The target is a DUF4333 domain-containing protein from Mycobacteriaceae.

Target sequence (residues named without a prefix): MVSGGLSVASLALHAGIAQAQAPTVIPEAAAQTIVDVVSESTGFVPTDVECPSGVDAVVGQQFECAVTGPEGPYTAYMQISKVDGTYVEYQITTRRD

Starting antibody Fv (heavy chain H: and light chain L:, each numbered sequentially): VH: QVQLVQSGAEVKKPGASVKVSCKASGYTFTDYNINWVRQATGQGLEWMGGMIVSSGITGYAQKFQGRVTMTTNTAISTAYMELSSLRSEDTAVYYCVRAEPLEFLNTNSKLFDPWGQGTLVTVSS VL: QSVLTQPPSASGTPGQRVTISCSGSSSNIGSGTVSWYQQLPGTAPKLLIYSNSKRASGVPDRFSGSKSGTSASLAIGGLQSEDEADYYCAAFDYSLDNDRVFGGGTRLTVL

Structure prediction before any mutation:
């Protein structure tokens, strides 16, 4: 499994160089980050995490992921705090739905 | 000041059980999770499991499933870990650890991770 | 036996940079993120690094973490005498039903 949430090369493979799209967050990588941070911070591993596709990988970008925890559904509010090549860091807050 | 104060050292024979207590102060006990970790002498740390104090929901590490029970008495802000069928390899320092609640996790604020002082449990024949 | 492998000891002199390795597998480090704990003599462990490279609150910039493949590294730059401690890596392991697994620890001596 590859760490980091940035996926640049897949879009560039099929488009001309002048038409490359902005990099987007890989949803599965963002989800894994939530699993790891939540597990470390709370001691409970979420049973499911789903994040949206198509999120631009830029500092300050916000998005939400659905989290299934031991007491039911939660929302993780994500904000990108760092982008370093293909590596993305997040600030994360969670609330019970 | 946030504190977790654990019960004193115990010496047990193989086959016995031990119950370690962890008294919390300086915060609202039911607002947080409590986790338990152990460390054998000269060895790495080993996660045992945890509890959501407000709901009583527990999760145990696979290695300890069937031998560990985690409970609380919220009236006195105290968590307990009981380990049964003790063996010599259970000799370790046992720690309680406060953990963030999933409902209000916030990586933007200063994270607290206070640990109890540890309880030595020695299992000898 | 620890699921994650660390060297049992490391040493350096004040001001040096020291690295501590942590070797795992595809079911743990390769699939997730790594945390590091510092344990000063006679004290409980303290979270140092989480999410591969993010420093916990109050941890100086001279501590850094990284991950590559199934291995991770903790680097301590500008080594100081108070850095003498045991250091543990940690990860979750999917083959152990998402149990948390730790390395055996590295005792860092500051000469």

Every structure and outcome here is a model's prediction, not a laboratory measurement.

The first mutant carries H:Glu103Trp, and against the parent sequence, meaning the best design so far, it loses heavily on predicted affinity. In CDR-H3, H:Glu103 rests against target Arg96, an acid beside a base. Tryptophan removes the charge and adds a bulky ring, and either change could be costly. The mutant cannot be placed reliably on the target, so its contacts are unknown.

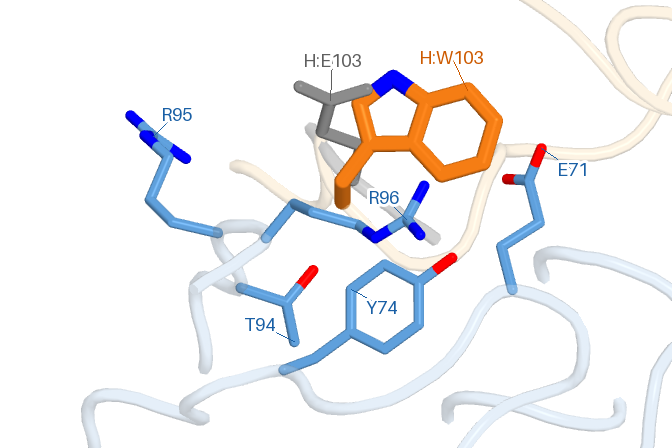
H:Glu103Trp overlaid on the parent's pose near target Glu71, Arg95 and Arg96, with the old side chain gray, the new one orange and target residues blue. Throughout, dashed lines are the polar contacts of just the one model drawn; the text goes by what most predictions agree on, which may be fewer bonds.

In terms of binding the target, H:Ile52Leu + L:Ser51Asn is predicted to make the antibody inferior to the parent sequence. H:Ile52 in CDR-H2 lies against target Phe44, Pro70 and Glu71, while L:Ser51 in CDR-L2 has no consistent partner. Leucine branches differently from isoleucine and might fit less well, but no dependable pose emerges and the two edits cannot be separated.

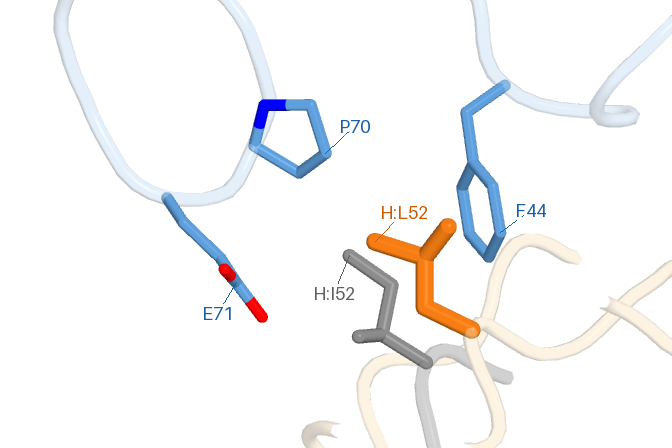
H:Ile52Leu beside target Phe44, Pro70 and Glu71.

Mutant H:Ala99Tyr behaves in the model as an improved binder. Alanine at this CDR-H3 position reaches only target Thr42, whereas tyrosine covers Ser41, Thr42 and Gly43, where a helix gives way to a loop. H:Asn108 also gains a hydrogen bond to target Gln91. The ring probably buries surface that a methyl group leaves open. This mutant becomes the parent sequence.

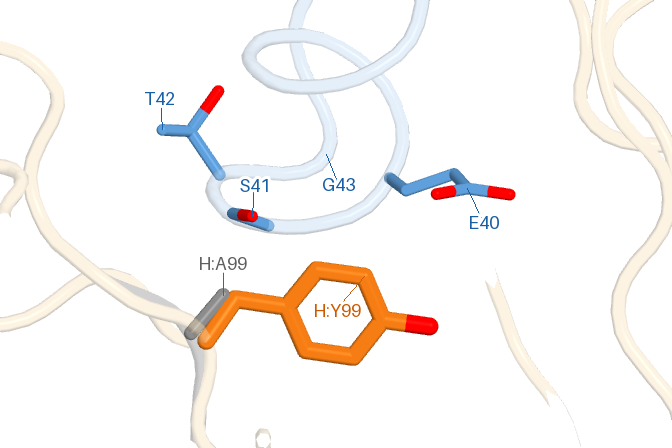
H:Ala99Tyr with target Glu40, Ser41, Thr42 and Gly43.

For L:Thr33Val + L:Ser51Pro, modelled binding deteriorates. In the current parent, L:Thr33 in CDR-L1 hydrogen-bonds to target Glu40, and L:Ser51 now does so through both side chain and backbone. Valine keeps threonine's contact with target Asp36 but has no hydroxyl, and proline has neither a hydroxyl nor a backbone NH, so those bonds vanish. H:Leu111 also loses target Ser41. New contacts from L:Ser35 and L:Tyr50 to the target helix apparently do not compensate.

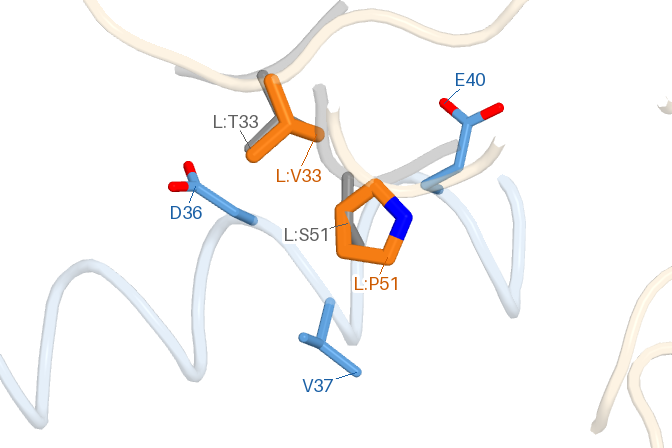
L:Thr33Val + L:Ser51Pro near target Asp36, Val37 and Glu40.

For this parent sequence, H:Glu103Asp is predicted to hinder binding severely. Aspartate keeps the charge of the glutamate that lies against target Arg96 but is one carbon shorter. Reach may matter here, though without a trustworthy pose the contacts cannot explain so large a loss.

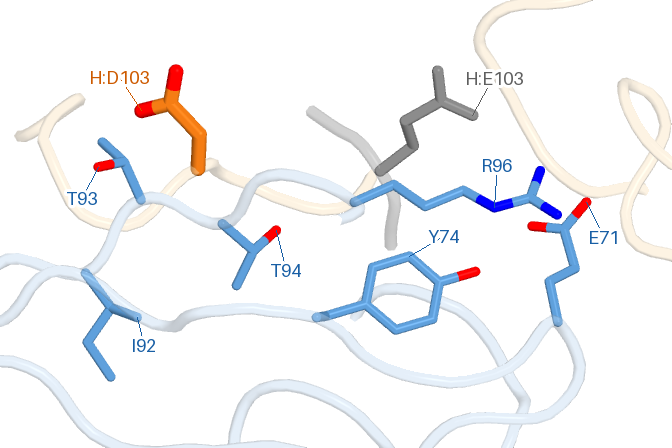
H:Glu103Asp overlaid on the parent's pose, with target residues including Glu71, Tyr74, Thr94 and Arg96.

Given H:Ile57Phe + L:Val34Phe, the model expects greatly diminished binding. H:Ile57 in CDR-H2 touches target Pro70 and Glu71. Phenylalanine keeps both and adds target Phe44, which H:Asn33 now touches too. In CDR-L1, L:Val34 and its replacement each only graze target Glu40. These contacts do not account for the loss, although the larger rings might strain the antibody's own packing.

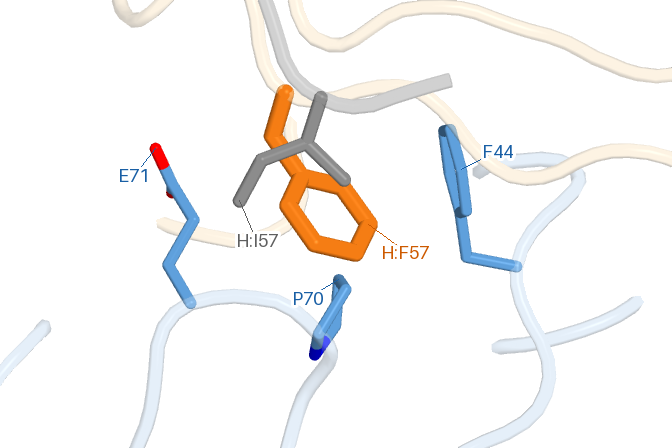
H:Ile57Phe next to target Phe44, Pro70 and Glu71.

Against the parent sequence, the H:Ile52Val mutant roughly ties on predicted affinity. Valine reaches the same target residues, Phe44, Pro70 and Glu71, suggesting that isoleucine's extra carbon is dispensable. Elsewhere, L:Tyr94 picks up target Val35 and Asp36 with no evident net benefit. The parent sequence stays as it is.

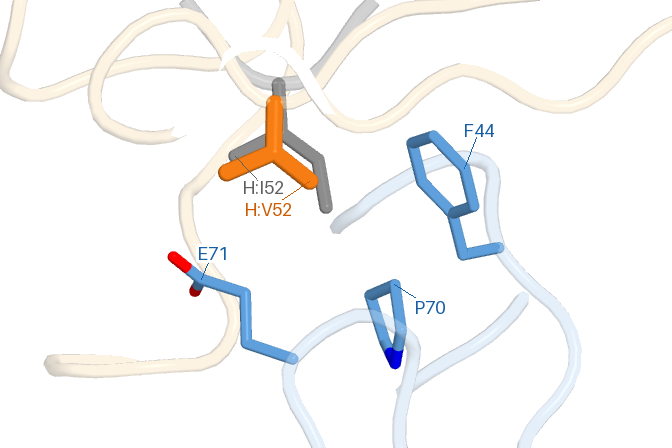
H:Ile52Val with target Phe44, Pro70 and Glu71.

In computed binding, L:Asn98Ile leaves the antibody inferior to the parent sequence. Both side chains at this CDR-L3 position rest on target Val45, so the more hydrophobic one finds no new partner. Meanwhile H:Leu111 loses its contact with target Ser41, which may reflect a small, unfavorable shift across the interface.

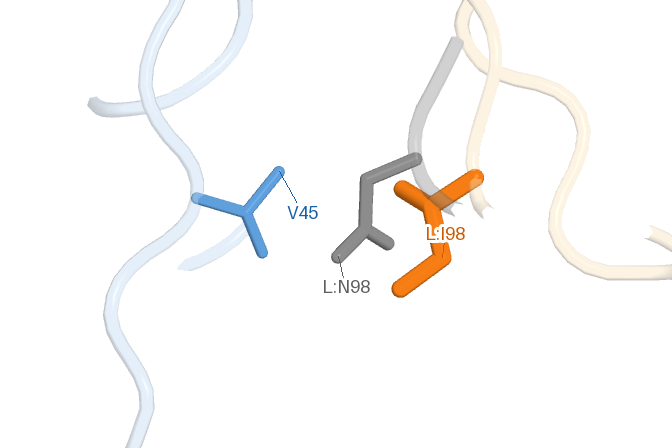
L:Asn98Ile beside target Val45, with the parent overlaid on the mutant's pose.

Mutant L:Tyr50Phe behaves as a compromised binder in the prediction. This framework residue only brushes target Glu40, with or without its hydroxyl. H:Asn33 gains contact with target Phe44, and L:Ser35 gains a hydrogen bond to Glu40, so the interface offers no clear reason for the decline.

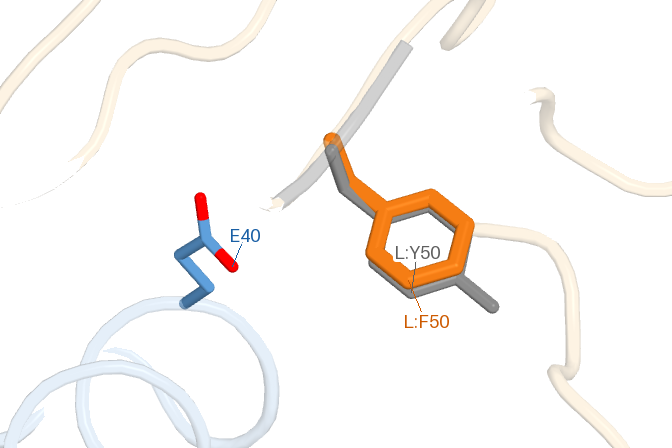
L:Tyr50Phe near target Glu40.

For H:Glu103Asp + L:Phe92Trp, predicted binding improves. In CDR-L3, tryptophan keeps phenylalanine's contacts with target Ser39, Gly43 and Val45 and adds a hydrogen bond to the Ser39 backbone, which its ring NH makes possible. H:Asp103 forms a salt bridge with target Arg96, although it also approaches the like-charged Glu71. L:Ser35 bonds to target Glu40, and L:Tyr94 engages Val35 and Asp36.

The aspartate fares very poorly alone, so tryptophan may either offset its cost or support a pose in which it is useful. Without a tryptophan-only mutant, the gain belongs to the pair. Both edits enter the parent sequence.

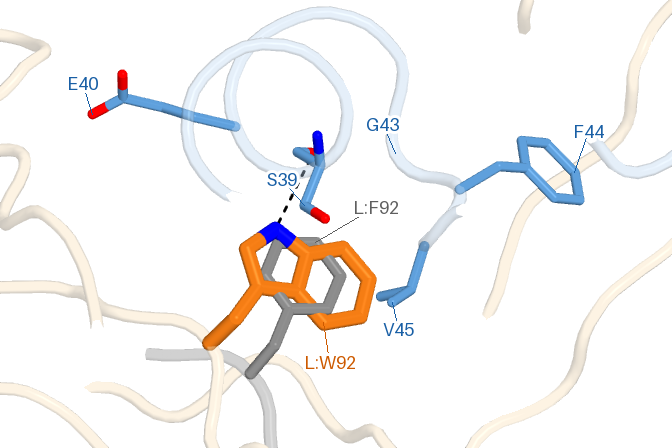
L:Phe92Trp among target Ser39, Glu40, Gly43, Phe44 and Val45.

L:Ser31Gly strongly hinders modelled binding. The backbone of this CDR-L1 serine hydrogen-bonds to target Gln32, which glycine hardly reaches. L:Tyr94 also loses target Val35, Asp36 and Val45. Glycine has the same backbone atoms but much more freedom, so it may loosen the loop and unsettle neighboring contacts.

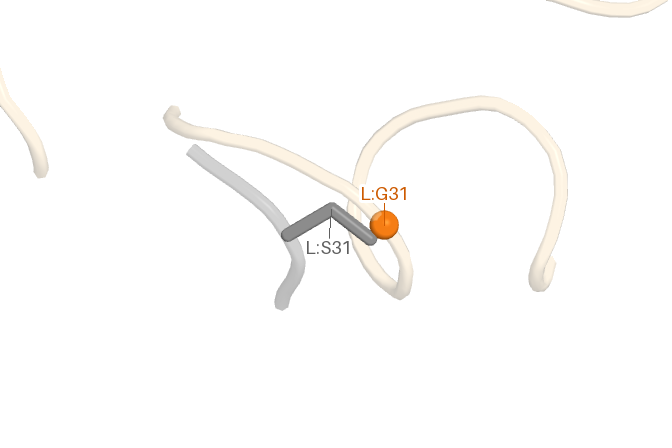
L:Ser31Gly, with no target residue near enough to draw.

Given L:Asp99Asn, the model expects sharply diminished binding. L:Asp99 in CDR-L3 makes no lasting contact with the target, and the mutant's placement is uncertain, so contacts leave this result unexplained. The charge might help to shape the antibody's own loops.

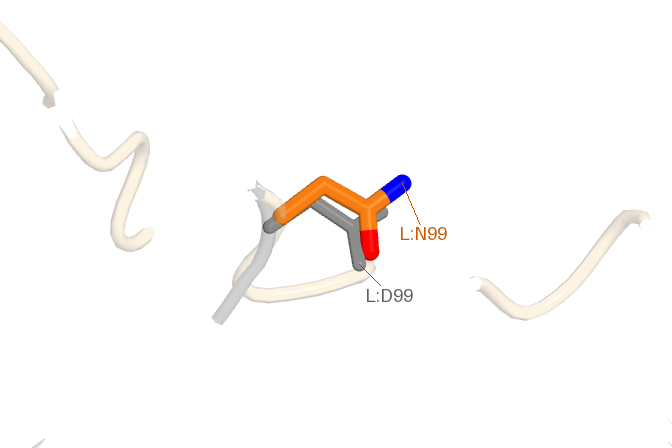
L:Asp99Asn overlaid on the parent's pose, with no target residue within drawing range.

Against the parent sequence, H:Asn33Thr + H:Ile52Leu loses badly on predicted affinity. Threonine in CDR-H1 preserves asparagine's hydrogen bond to the target Thr42 backbone and adds contact with Phe44. Leucine keeps isoleucine's partners, and H:Ser54 gains a bond to target Glu71. Nothing in these contacts explains the drop. Both mutants containing H:Leu52 lose ground while valine is tolerated, hinting at a preference for beta-branching, but leucine is never tested alone.

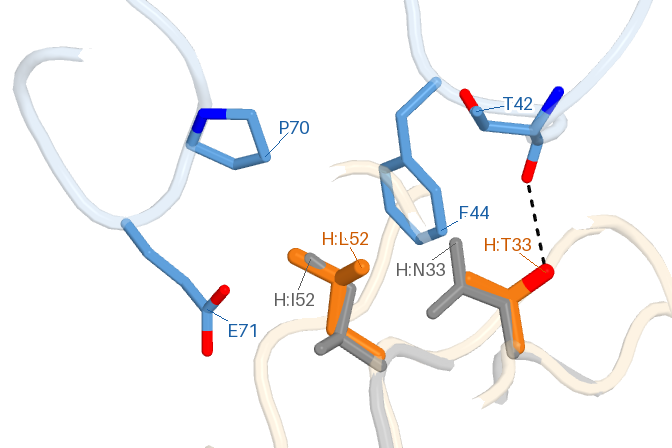
H:Asn33Thr + H:Ile52Leu with target Thr42, Phe44, Pro70 and Glu71.

H:Leu105Phe + H:Asn108Phe is expected to make the binder far inferior to the parent sequence. In CDR-H3, H:Leu105 nestles among target Val38, Ser41 and Thr94 and pairs its backbone with that of Thr94, while H:Asn108 only skims Gln91. A rigid ring may not fit where leucine bridges helix and strand, but the mutant has no reliable pose and either edit could be responsible.

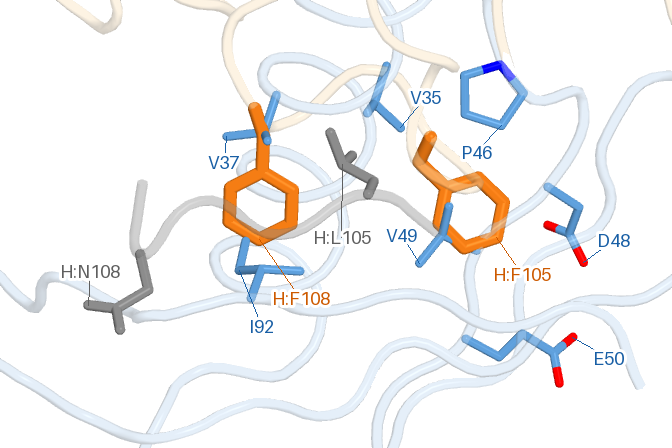
H:Leu105Phe + H:Asn108Phe overlaid on the parent's pose, with target residues including Val35, Val37 and Ile92.

Mutant H:Ile57Thr + H:Leu111Val behaves in the model as a severely compromised binder. In the parent, H:Ile57 leans on target Pro70 and Glu71, and H:Leu111 in CDR-H3 on Ser41. Both edits shrink a hydrophobic side chain, and threonine adds polarity. Lost packing is plausible, though the model settles on no pose that could confirm it.

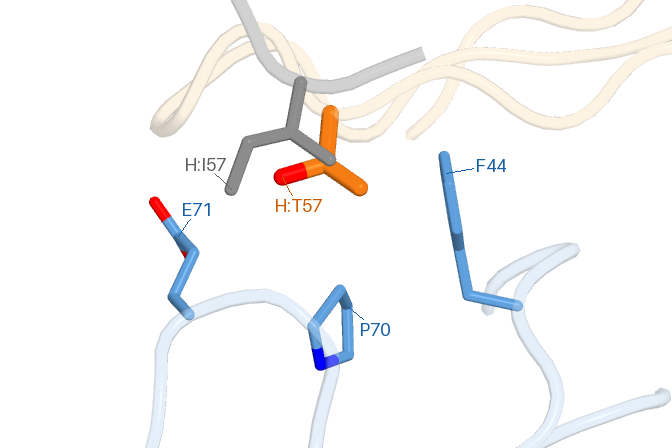
H:Ile57Thr overlaid on the parent's pose near target Phe44, Pro70 and Glu71.

For H:Ile52Val + H:Asp113Arg, binding is predicted to improve. H:Asp113 in CDR-H3 has no stable target contact, but the longer arginine hydrogen-bonds to the backbone of target Glu40 and Ser41. These lie near the helix's C-terminal end, where exposed carbonyls generally welcome a positive donor. Valine keeps target Phe44 and Pro70 but gives up Glu71, which H:Ser54 now bonds, and H:Tyr99 loses Ser41. Valine alone is neutral in an earlier parent, so arginine is the likelier contributor, although it is not tested separately. Both edits are kept.

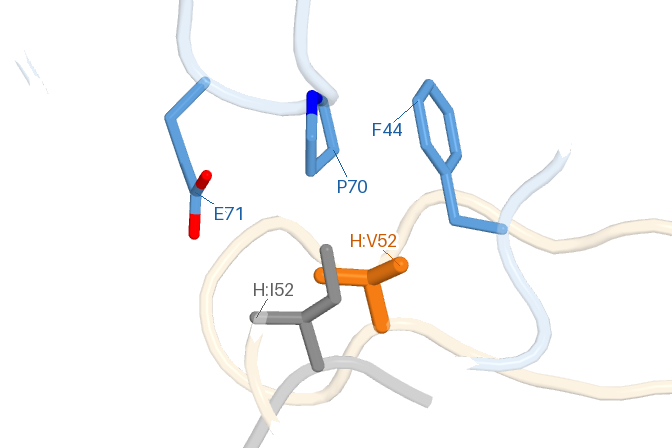
H:Ile52Val shown with target Phe44, Pro70 and Glu71.

The best design overall carries H:Ile52Val + H:Ala99Tyr + H:Glu103Asp + H:Asp113Arg + L:Phe92Trp. It is predicted to bind far better than the starting antibody, and its interface is modelled with confidence.

Final sequence: VH: QVQLVQSGAEVKKPGASVKVSCKASGYTFTDYNINWVRQATGQGLEWMGGMVVSSGITGYAQKFQGRVTMTTNTAISTAYMELSSLRSEDTAVYYCVRYEPLDFLNTNSKLFRPWGQGTLVTVSS VL: QSVLTQPPSASGTPGQRVTISCSGSSSNIGSGTVSWYQQLPGTAPKLLIYSNSKRASGVPDRFSGSKSGTSASLAIGGLQSEDEADYYCAAWDYSLDNDRVFGGGTRLTVL

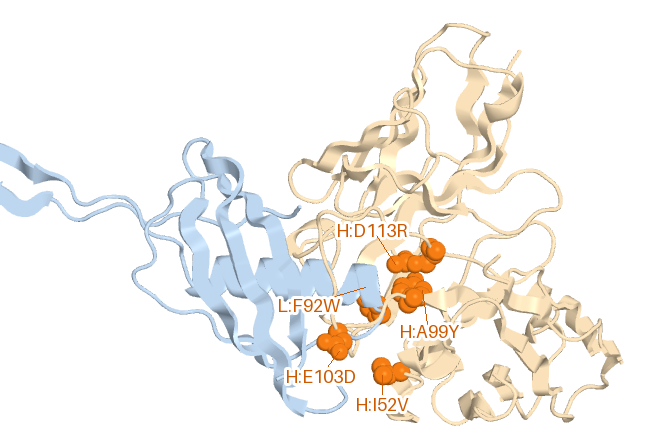
The whole final complex, with the target pale blue, the binder pale orange and side chains that differ from the start as orange spheres.

The predictions favor a binder whose CDR-H3 spans the target's Gln91 to Arg96 strand and the helix ending at Thr42. H:Phe104, H:Leu105 and H:Thr107 pair with the strand's backbone, while the aliphatic H:Leu102 and H:Leu105 cover target Val38 and Thr94. Around the end of the helix, the favored designs place large aromatics, H:Tyr99 and L:Trp92, and a long positive donor, H:Arg113.

Target Glu40 appears best served by hydrogen-bond donors such as L:Thr33, L:Ser35 and L:Ser51. The Phe44 and Pro70 patch suits compact, beta-branched hydrophobes, H:Val52 or H:Ile52 together with H:Ile57. The favored designs also keep an acid beside target Arg96, though H:Asp103 succeeds only in the company of L:Trp92.

The predictions argue against stripping donors from around Glu40, placing tryptophan at H:103, or using the tested pairs that enlarge or shrink H:Ile57, H:Leu105 or H:Leu111. They also favor keeping L:Ser31, L:Tyr50, L:Asn98 and L:Asp99, where edits lower expected binding even though direct contact with the target is modest or absent.